# Side-chain changes in an antibody Fv designed against a Burkholderiaceae lysozyme

The target was a lysozyme from Burkholderiaceae, possibly a single domain of it.

Target sequence: MHLSWWRQLDEVRQRVIANMCFNMGIDKLLGFAHMLAALKLHNFAVAAAEMKNSKWFGQVGDRAVRLCSAMSTGVMPVAAGVA

Starting Fv, numbered sequentially along each chain: VH: QVQLVQSGAEVKKPGSSVKVSCKASGGDISKLLIGWVRQAPGQGLEWVGSVFSGLGIPNYARKFQGRVTITADKSSNIAYMELTSLRFEDTAVYYCARLSASYYDDPDLNIFSYIDVWGQGTTVTVSS VL: QSALTQPPSASGSPGQSVTISCTGTYNDIRGYGLVSWYQQHAGKVPKLMIFEDSKRPSGVPDRFSGSKSGNTASLTVSGLQAEDEADYYCSSSKEVFGPHVFGGGTKLTVL

Predicted starting complex, target first:
């Protein structure tokens, strides 16, 4: 099983999924069944809630908070500091 | 630990196709990000494309869109690159490679990659 | 895709230091990302020497160092040895899946 439909998401949510995939590995990502089901239907608030309600969220810290915000809002954070 | 072993040299005529194989050992290919890089004689390195079958979508350099197909087969643990409508300028050594992800602690959530394992290369010669 | 510019050649005597530059033509935060460097001896496959701008993989001697300032990455080879004679390529990507952009390569000669 794989997530071929994820390329049909907007660029922000694609980046969120890529981040999770390379952080936890594809097997663990595929275990997020409720999050993935919500995401496939573009239920982004539910997908973000499922991400927050996970062991992964507690283990990754601030990056997970930013990833959940990006999932929920569709907006990537901007770099901190002077640009 | 991960090793990539490629198929042997190919001599092809213009207009034909070539399919280069890349067998992984020490890892499950469905969990590897496999890239392809070529090098024409006396030239530098050039990106062809990649596949990560865990996410199910290959990515191709724009130059090769429409002529290249990159796949990975979990059952055999082999990745493939097929290049069609061959031209003389496609003569090159073709490398498969494992890409590793990297990102740094930053607010913009960037992910980048680098090539940490190279196959031995497959020479493809296009001549009439 | 953006090109990375390297000098075509560099040289140094044994024991000296040589720096190879790699300049991006695309200079926003999405331009050339993290830089990696590859060594290729004649007739051989490339080998990763530096990743994430300045990190060395296990087995690469600490006389190889990388740095980045603005749009220019640098590979410095100190304590030059005859075996360092090779082609060196820089590379970066904006996305984990690629595409990777490579510099044109620098032929390092040890005099």
């Amino acid at each position: 099983m794989h997530l071929s439909w994820w390329r049909q998401l907007d660029e922000v949510r694609q980046r969120v999924i890529a981040n999770m995939c390379f952080n936890m590995g594809i097997d663990k990502l595929l275990g997020f069944a409720h999050m993935l089901a919500a995401l496939k239907l573009h239920n982004f608030a539910v997908a973000a809630a499922e991400m927050k309600n996970s062991k992964w969220f507690g283990q990754v810290g601030d990056r997970a908070v930013r990833l959940c915000s990006a999932m929920s809002t569709g907006v990537m954070p901007v770099a901190a500091g002077v640009a | 630990q991960v090793q990539l072993v490629q198929s042997g040299a190919e001599v092809k005529k213009p207009g034909s196709s070539v399919k280069v194989s890349c067998k992984a050992s020490g890892g499950d290919i469905s969990k590897l990000l496999i890239g392809w890089v070529r090098q024409a004689p006396g030239q530098g390195l050039e990106w062809v494309g990649s596949v990560f079958s865990g996410l199910g979508i290959p990515n191709y350099a724009r130059k090769f869109q429409g002529r290249v197909t990159i796949t990975a087969d979990k059952s055999s643990n082999i990745a493939y690159m097929e290049l069609t409508s061959l031209r003389f300028e496609d003569t090159a050594v073709y490398y498969c490679a494992r890409l590793s992800a990297s990102y740094y602690d930053d607010p913009d959530l960037n992910i980048f990659s680098y090539i940490d394992v190279w196959g031995q290369g497959t020479t493809v010669t296009v001549s009439s | 895709q953006s090109a990375l510019t390297q000098p075509p050649s560099a040289s140094g005597s044994p024991g000296q230091s040589v720096t190879i530059s790699c300049t991006g033509t695309y200079n926003d935060i999405r331009g050339y990302g993290l830089v990696s460097w590859y060594q290729q001896h004649a007739g051989k496959v490339p080998k990763l020497m530096i990743f994430e701008d300045s990190k060395r993989p296990s087995g690469v001697p600490d006389r190889f160092s990388g740095s980045k300032s603005g749009n220019t990455a640098s590979l410095t080879v100190s304590g030059l040895q005859a075996e360092d004679e090779a082609d060196y390529y820089c590379s970066s990507s904006k996305e984990v899946f690629g595409p990777h952009v490579f510099g044109g390569g620098t032929k390092l000669t040890v005099l």

All structures and outcomes described here were predicted computationally, and none was tested by experiment.

## Heavy-chain G54A/P58F/I111V and light-chain I29V

With these changes, predicted binding came out much stronger than for the starting design. In CDR-H2, Pro58 had made no steady contact, whereas Phe58 lay against the target's His2, Leu3 and Ser4, forming a backbone hydrogen bond with Ser4. Heavy-chain Ala54 settled against target Ile26, and Val111 in CDR-H3 added target Phe22 to its existing partners, Ala18 and Asn19. Light-chain position 29 stayed off the interface. The new aromatic surface plausibly helped, although no change was isolated. This variant became the parent sequence, the best design so far and the basis for further changes.

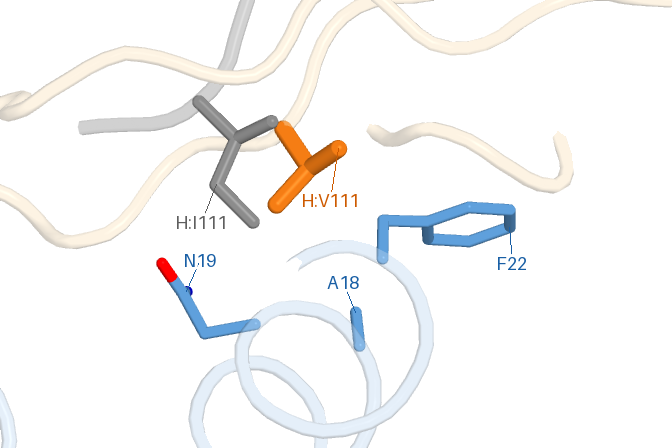
Heavy-chain I111V beside target Ala18, Asn19 and Phe22, with the old side chain gray, the new one orange and target residues blue. These views use one predicted model apiece and draw its polar contacts as dashes; the text follows the consensus of the predictions, so the two can differ.

## Heavy-chain K31I/I57F/Y103Q/L109Y

In simulations of the complex, this variant was predicted to bind far less favorably than the parent sequence. The pose shifted, Ile31 in CDR-H1 could not reproduce the lysine's salt bridge to target Asp27, and Phe57 lost target Trp5. Gln103 replaced the tyrosine's broad contacts with a hydrogen bond to the backbone of target Phe22. A new bond from Tyr109 to target Arg66 apparently did not compensate.

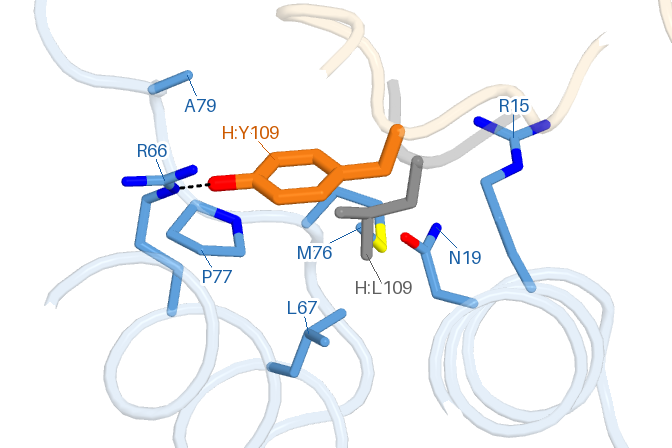
Heavy-chain L109Y among target Arg15, Asn19, Arg66, Leu67, Met76 and Pro77.

## Heavy-chain A101S/L109I

When A101S/L109I was introduced into CDR-H3, predicted binding was greatly weakened. Ser101 still touched target Phe22, but placed a hydroxyl beside a nonpolar ring, while Ile109 lost the leucine's contact with target Arg15. Heavy-chain Leu55 also lost its backbone hydrogen bond to target Trp5. These modest differences did not clearly explain so large a decline.

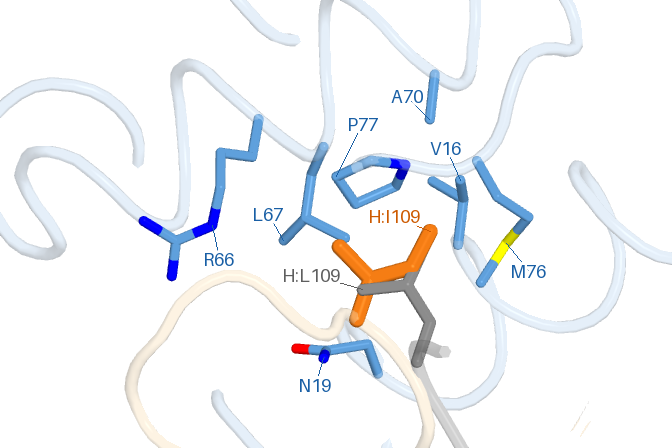
Heavy-chain L109I near target Asn19, Arg66, Leu67, Met76 and Pro77.

## Heavy-chain F52L

With F52L alone, computed binding came out stronger, and the change was carried forward. Phe52 in CDR-H2 had touched target Cys21 and Ile26, while leucine touched only Ile26. Elsewhere, heavy-chain Leu55 gained target Leu30 and Leu109 gained target Arg66, although some other contacts were lost. A somewhat smaller hydrophobic side chain may have let the neighboring residues seat better.

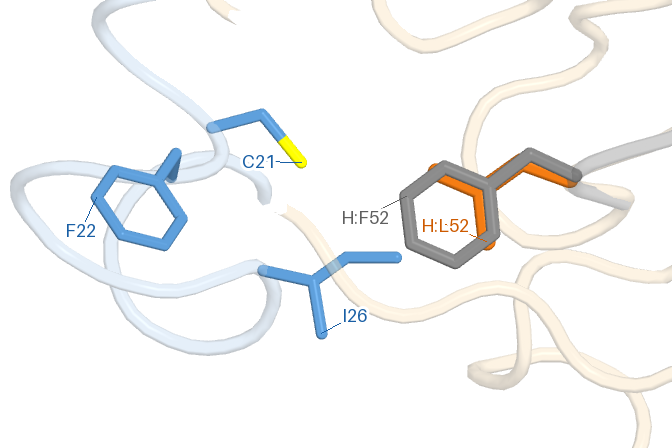
Heavy-chain F52L beside target Cys21, Phe22 and Ile26.

## Heavy-chain L52V/L55F

The L52V/L55F variant was predicted to bind far less favorably than the parent sequence. No reliable pose emerged, so its contacts could not be read. The two leucines had shared target Ile26, with Leu55 extending to target Leu29 and Leu30. Shortening one and enlarging the other may have spoiled their fit to this nonpolar patch.

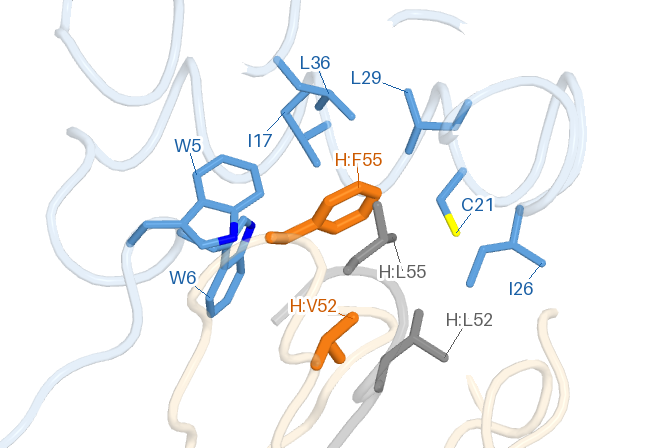
Heavy-chain L52V/L55F laid onto the earlier design's pose, near target Trp5, Cys21, Ile26 and Leu29.

## Heavy-chain L55P/I57H/F58W and light-chain F97Y

When these changes were introduced, predicted binding was severely weakened, and the model could not place the Fv with confidence. In the parent sequence, the three heavy-chain residues had together covered target His2 through Trp6, and light-chain Phe97 in CDR-L3 had touched target Trp6 and Ala18. Proline constrains a loop and lacks a backbone NH, while the other replacements add polarity or bulk, so several causes were possible.

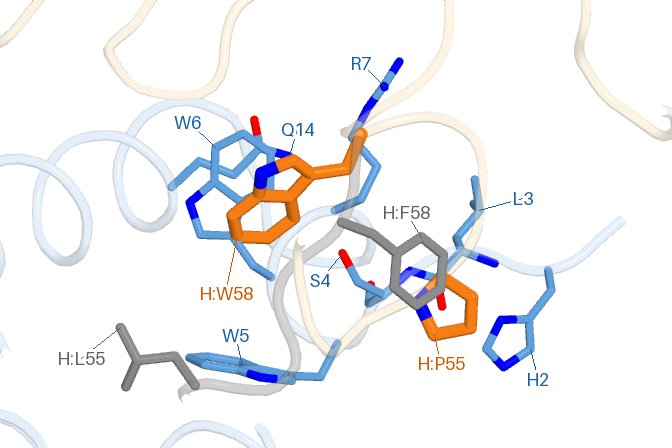
Heavy-chain L55P/F58W laid onto the earlier design's pose, beside target His2 through Arg7.

## Heavy-chain L52A/Y103I and light-chain V96F/F97I

With this combination, predicted binding came out much weaker, again without a dependable pose. Alanine removed most of the side chain that had met target Ile26, and Ile103 lacked the hydroxyl of a tyrosine that had hydrogen-bonded to target Asn19 and Arg63. The light-chain changes moved the aromatic ring from position 97 to position 96, which had only grazed target Ala18. Their separate effects remained unknown.

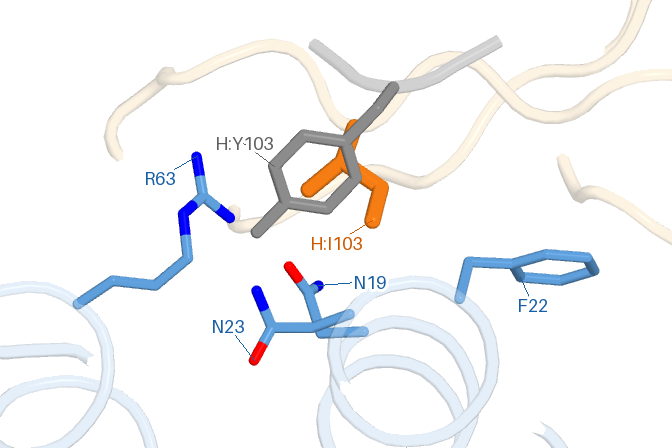
Heavy-chain Y103I near target Asn19, Phe22, Asn23 and Arg63.

## Heavy-chain K31E/G56Y/L109I and light-chain E95D

In simulations, this variant was predicted to bind much less favorably than the parent sequence. Heavy-chain Glu31 put a negative charge beside target Asp27, probably turning attraction into repulsion. Tyr56 reached the target's Met1, His2 and Ser4, but the pose moved and heavy-chain Leu55 lost target Trp5 and Leu29. Ile109 again lost target Arg15, and the shorter light-chain Asp95 no longer reached target Trp6.

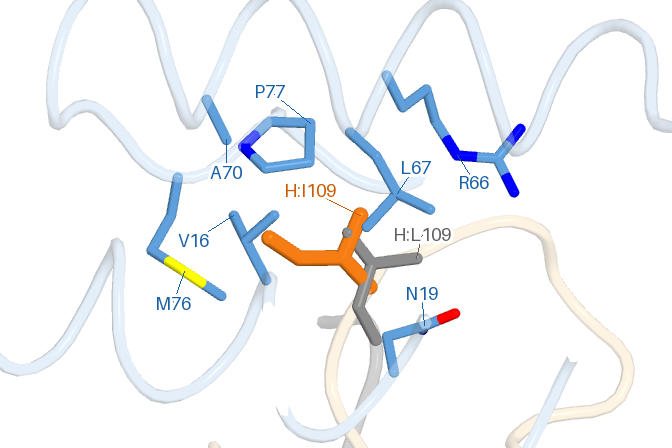
Heavy-chain L109I beside target Asn19, Arg66, Leu67, Met76 and Pro77.

## Heavy-chain I57L/F58S/Y103M/V111L

When this set was introduced, modelled binding was greatly weakened. The small, polar Ser58 kept none of the phenylalanine's contacts with the target's N-terminal loop, and Leu57 lost target Trp5. Met103 only brushed target Arg63, while Leu111 exchanged target Asn19 for Ala18. The pose shifted, possibly because CDR-H2 had lost much of its hold.

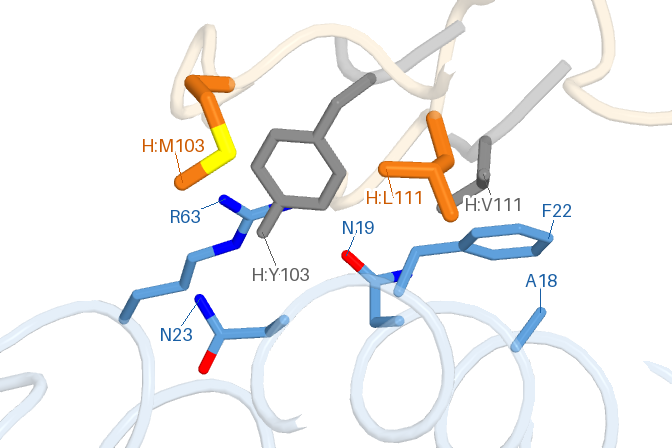
Heavy-chain Y103M/V111L near target Ala18, Asn19, Phe22, Asn23 and Arg63.

## Heavy-chain A101F/Y103E

With A101F/Y103E, predicted binding came out about equal to that of the parent sequence, which was retained. Phe101 kept target Phe22 and added Cys21, while Glu103 gave up the tyrosine's packing and hydrogen bonds with target Asn19 and Arg63. Either the two effects offset each other, or the tyrosine had contributed less than its contacts suggested.

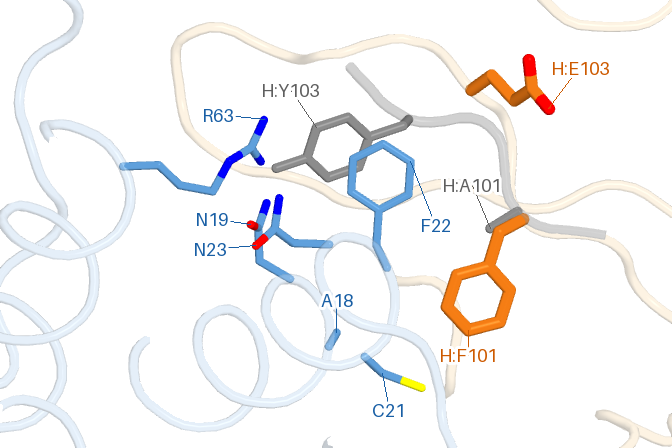
Heavy-chain A101F/Y103E near target Asn19, Cys21, Phe22 and Arg63.

## Heavy-chain L109N

The L109N variant was predicted to bind less favorably than the parent sequence. Asparagine preserved the backbone hydrogen bond to target Asn19 and added a bond to target Arg66. However, of the leucine's packing against target Arg15, Arg66, Leu67 and Met76, only the Leu67 contact survived. This single change suggested that filling the site with nonpolar surface was worth more than an extra hydrogen bond.

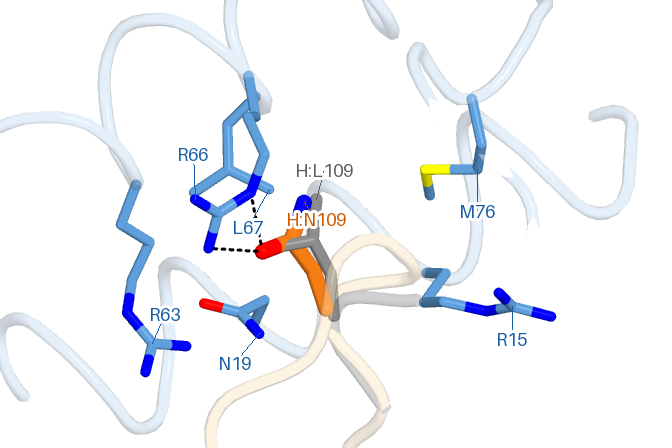
Heavy-chain L109N among target Arg15, Asn19, Arg66, Leu67 and Met76.

## Heavy-chain L55F/I57L

When L55F/I57L was introduced, predicted binding was sharply weakened. Phe55 touched target Leu3, Cys21, Ile26 and Leu29, but its backbone now bonded to target Leu3 and Ser4 instead of Trp5. Leu57 exchanged target Trp5 for Arg7, and the unchanged heavy-chain Phe58 lost target His2, Leu3 and its bond to Ser4. The loop seemed to have accommodated the new residues at their neighbor's expense.

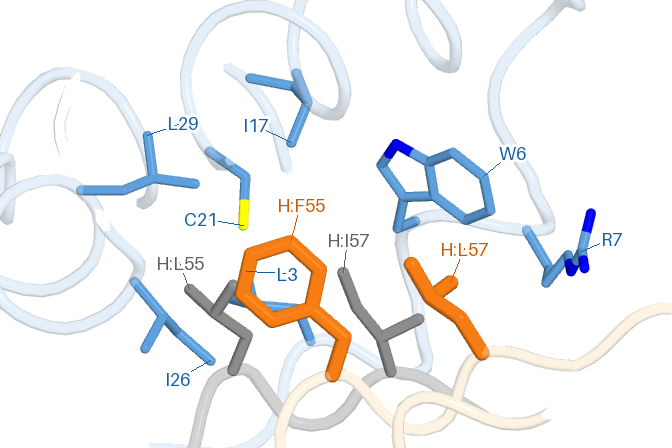
Heavy-chain L55F/I57L near target Leu3, Trp6, Arg7, Cys21, Ile26 and Leu29.

## Heavy-chain Y103H/N110R

With Y103H/N110R, computed binding came out stronger, and this variant became the parent sequence. His103 made no steady contact where tyrosine had engaged target Asn19 and Arg63. Arg110 still lay against target Arg15, but lacked the asparagine's hydrogen bond. The changed residues' own contacts therefore did not explain the gain. It may have arisen indirectly, since heavy-chain Leu55 gained target Cys21 and Asp108 bonded to the backbone of target Ala79.

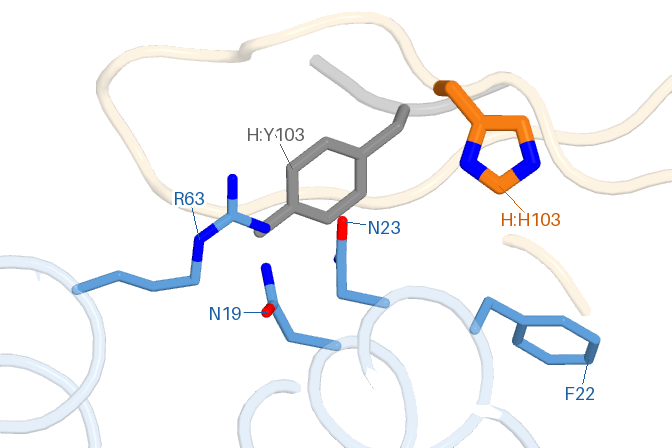
Heavy-chain Y103H near target Asn19, Phe22, Asn23 and Arg63.

## Heavy-chain L52Y/G56T/F58L/R110E

In simulations, this variant was predicted to bind far less favorably than the parent sequence. Glu110 formed a salt bridge with target Arg15 and Thr56 touched target Ser4, but Leu58 lost the target's N-terminal loop. The larger Tyr52 met target Cys21 and Phe22 instead of Ile26. As the pose shifted, heavy-chain Leu55 lost target Trp5, Leu29 and Leu30, and the CDR-H2 losses presumably outweighed the new charge pair.

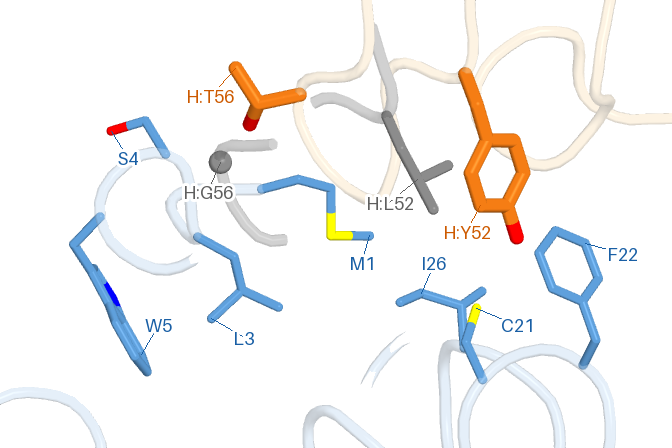
Heavy-chain L52Y/G56T near target Ser4, Trp5, Cys21, Phe22 and Ile26.

## Heavy-chain I57H/L109Y/V111N and light-chain R30F

When these changes were introduced, predicted binding was greatly weakened, and no trustworthy pose was obtained. Heavy-chain Ile57 had rested on target Trp5 and Trp6, Leu109 on target Arg66, Leu67 and Pro77, and Val111 on target Asn19 and Phe22. Adding polar groups at all three sites may have been costly. Light-chain Arg30 in CDR-L1 had only skimmed the target's C-terminal loop.

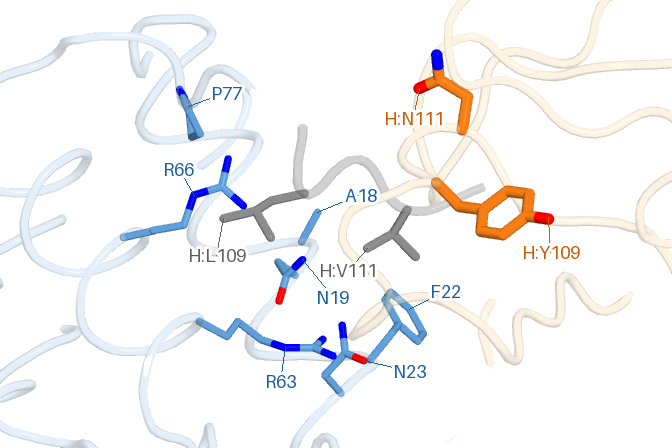
Heavy-chain L109Y/V111N laid onto the earlier design's pose, near target Asn19, Phe22, Arg66 and Pro77.

## Heavy-chain K31V/A54W/I57F and light-chain F97K

With this combination, modelled binding came out much weaker than for the parent sequence. Heavy-chain Trp54 reached target His2, Cys21 and Ile26 where alanine had made little contact, but the pose changed. Val31 lost the salt bridge to target Asp27, and Phe57 lost target Trp5. Light-chain Lys97 traded packing against target Trp6, Ala18 and Phe22 for a hydrogen bond to target Gln14, probably a poor exchange on so hydrophobic a surface.

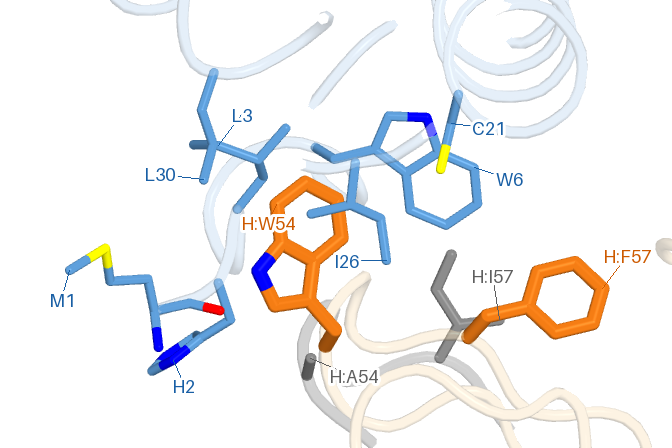
Heavy-chain A54W/I57F, with the old binder laid onto the new pose, near target His2, Leu3, Trp6, Cys21 and Ile26.

## Heavy-chain L55Q/F58V/P107V and light-chain E95M

This variant was predicted to bind much less favorably than the parent sequence. The polar Gln55 kept only target Leu30, Val58 lost the target's N-terminal loop, and Val107 lost the backbone hydrogen bond to target Arg66. Light-chain Met95 kept target Trp6 and added Gln14. The Fv moved, detaching heavy-chain Lys31 and Leu52 from target Ile26, consistent with CDR-H2 helping to set the whole pose.

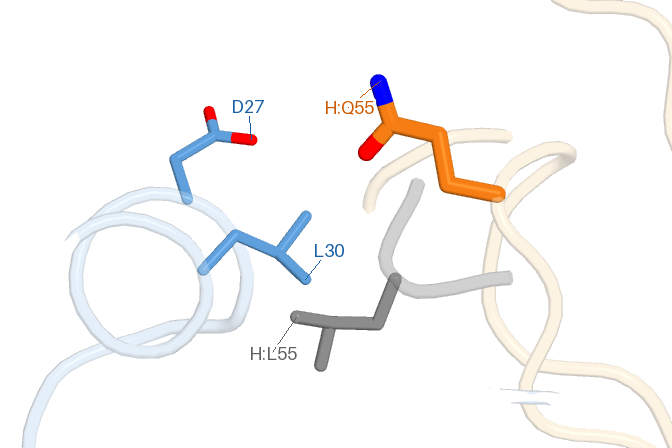
Heavy-chain L55Q, with the old binder laid onto the new pose, beside target Asp27 and Leu30.

## Heavy-chain G56S/P107D

When G56S/P107D was introduced, predicted binding was left essentially unchanged, and the parent sequence was kept. Ser56 made a backbone hydrogen bond with target Trp5, which glycine had only grazed. Asp107 preserved the backbone bond to target Arg66 and touched target Ala79. Both positions seemed to tolerate these small polar residues.

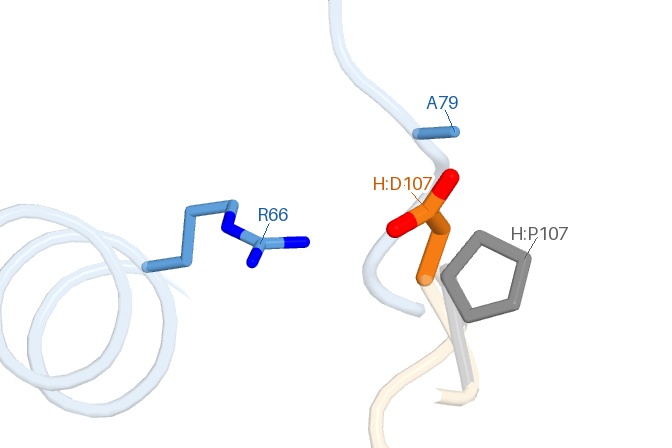
Heavy-chain P107D beside target Arg66 and Ala79.

## The resulting design and the target's preferences

The best design carried heavy-chain F52L/G54A/P58F/Y103H/N110R/I111V and light-chain I29V. It had a confidently modelled interface and was predicted to bind much more strongly than the starting Fv.

Final sequence: VH: QVQLVQSGAEVKKPGSSVKVSCKASGGDISKLLIGWVRQAPGQGLEWVGSVLSALGIFNYARKFQGRVTITADKSSNIAYMELTSLRFEDTAVYYCARLSASHYDDPDLRVFSYIDVWGQGTTVTVSS VL: QSALTQPPSASGSPGQSVTISCTGTYNDVRGYGLVSWYQQHAGKVPKLMIFEDSKRPSGVPDRFSGSKSGNTASLTVSGLQAEDEADYYCSSSKEVFGPHVFGGGTKLTVL

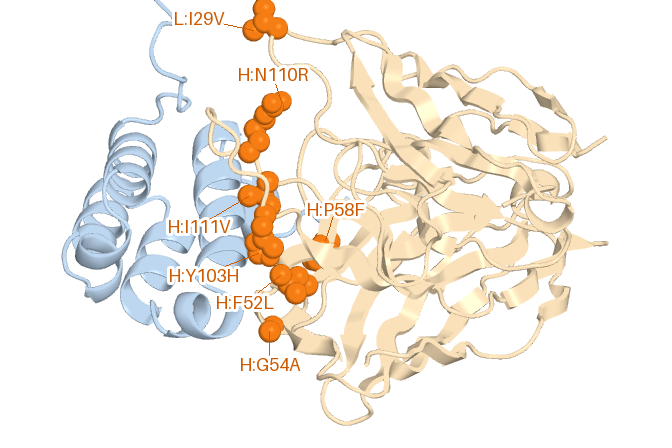
The whole final complex, with the target pale blue, the binder pale orange and side chains that differ from the start as orange spheres.

The predictions favored a closely fitted, hydrophobic CDR-H2. On the heavy chain, this meant leucines at 52 and 55 for the target patch around Ile26, isoleucine at 57 for target Trp5 and Trp6, and phenylalanine at 58 for the target's N-terminal loop. They also favored a positive charge at heavy-chain 31 opposite target Asp27, leucine at heavy-chain 109 between target Arg66, Leu67 and Pro77, and nonpolar cover for target Phe22 from heavy-chain Val111 and light-chain Phe97. Only the preferences at 52 and 109 were tested by single changes.

Heavy-chain His103 and Arg110 were favored as a pair, for unclear reasons, while positions 56, 101, 103 and 107 allowed some variation. The predictions argued against replacing heavy-chain Leu55, Ile57 or Phe58, removing the charge at 31, or trading hydrophobic packing for an isolated hydrogen bond. New contacts gave no net predicted benefit when CDR-H2 was dislodged from target Trp5.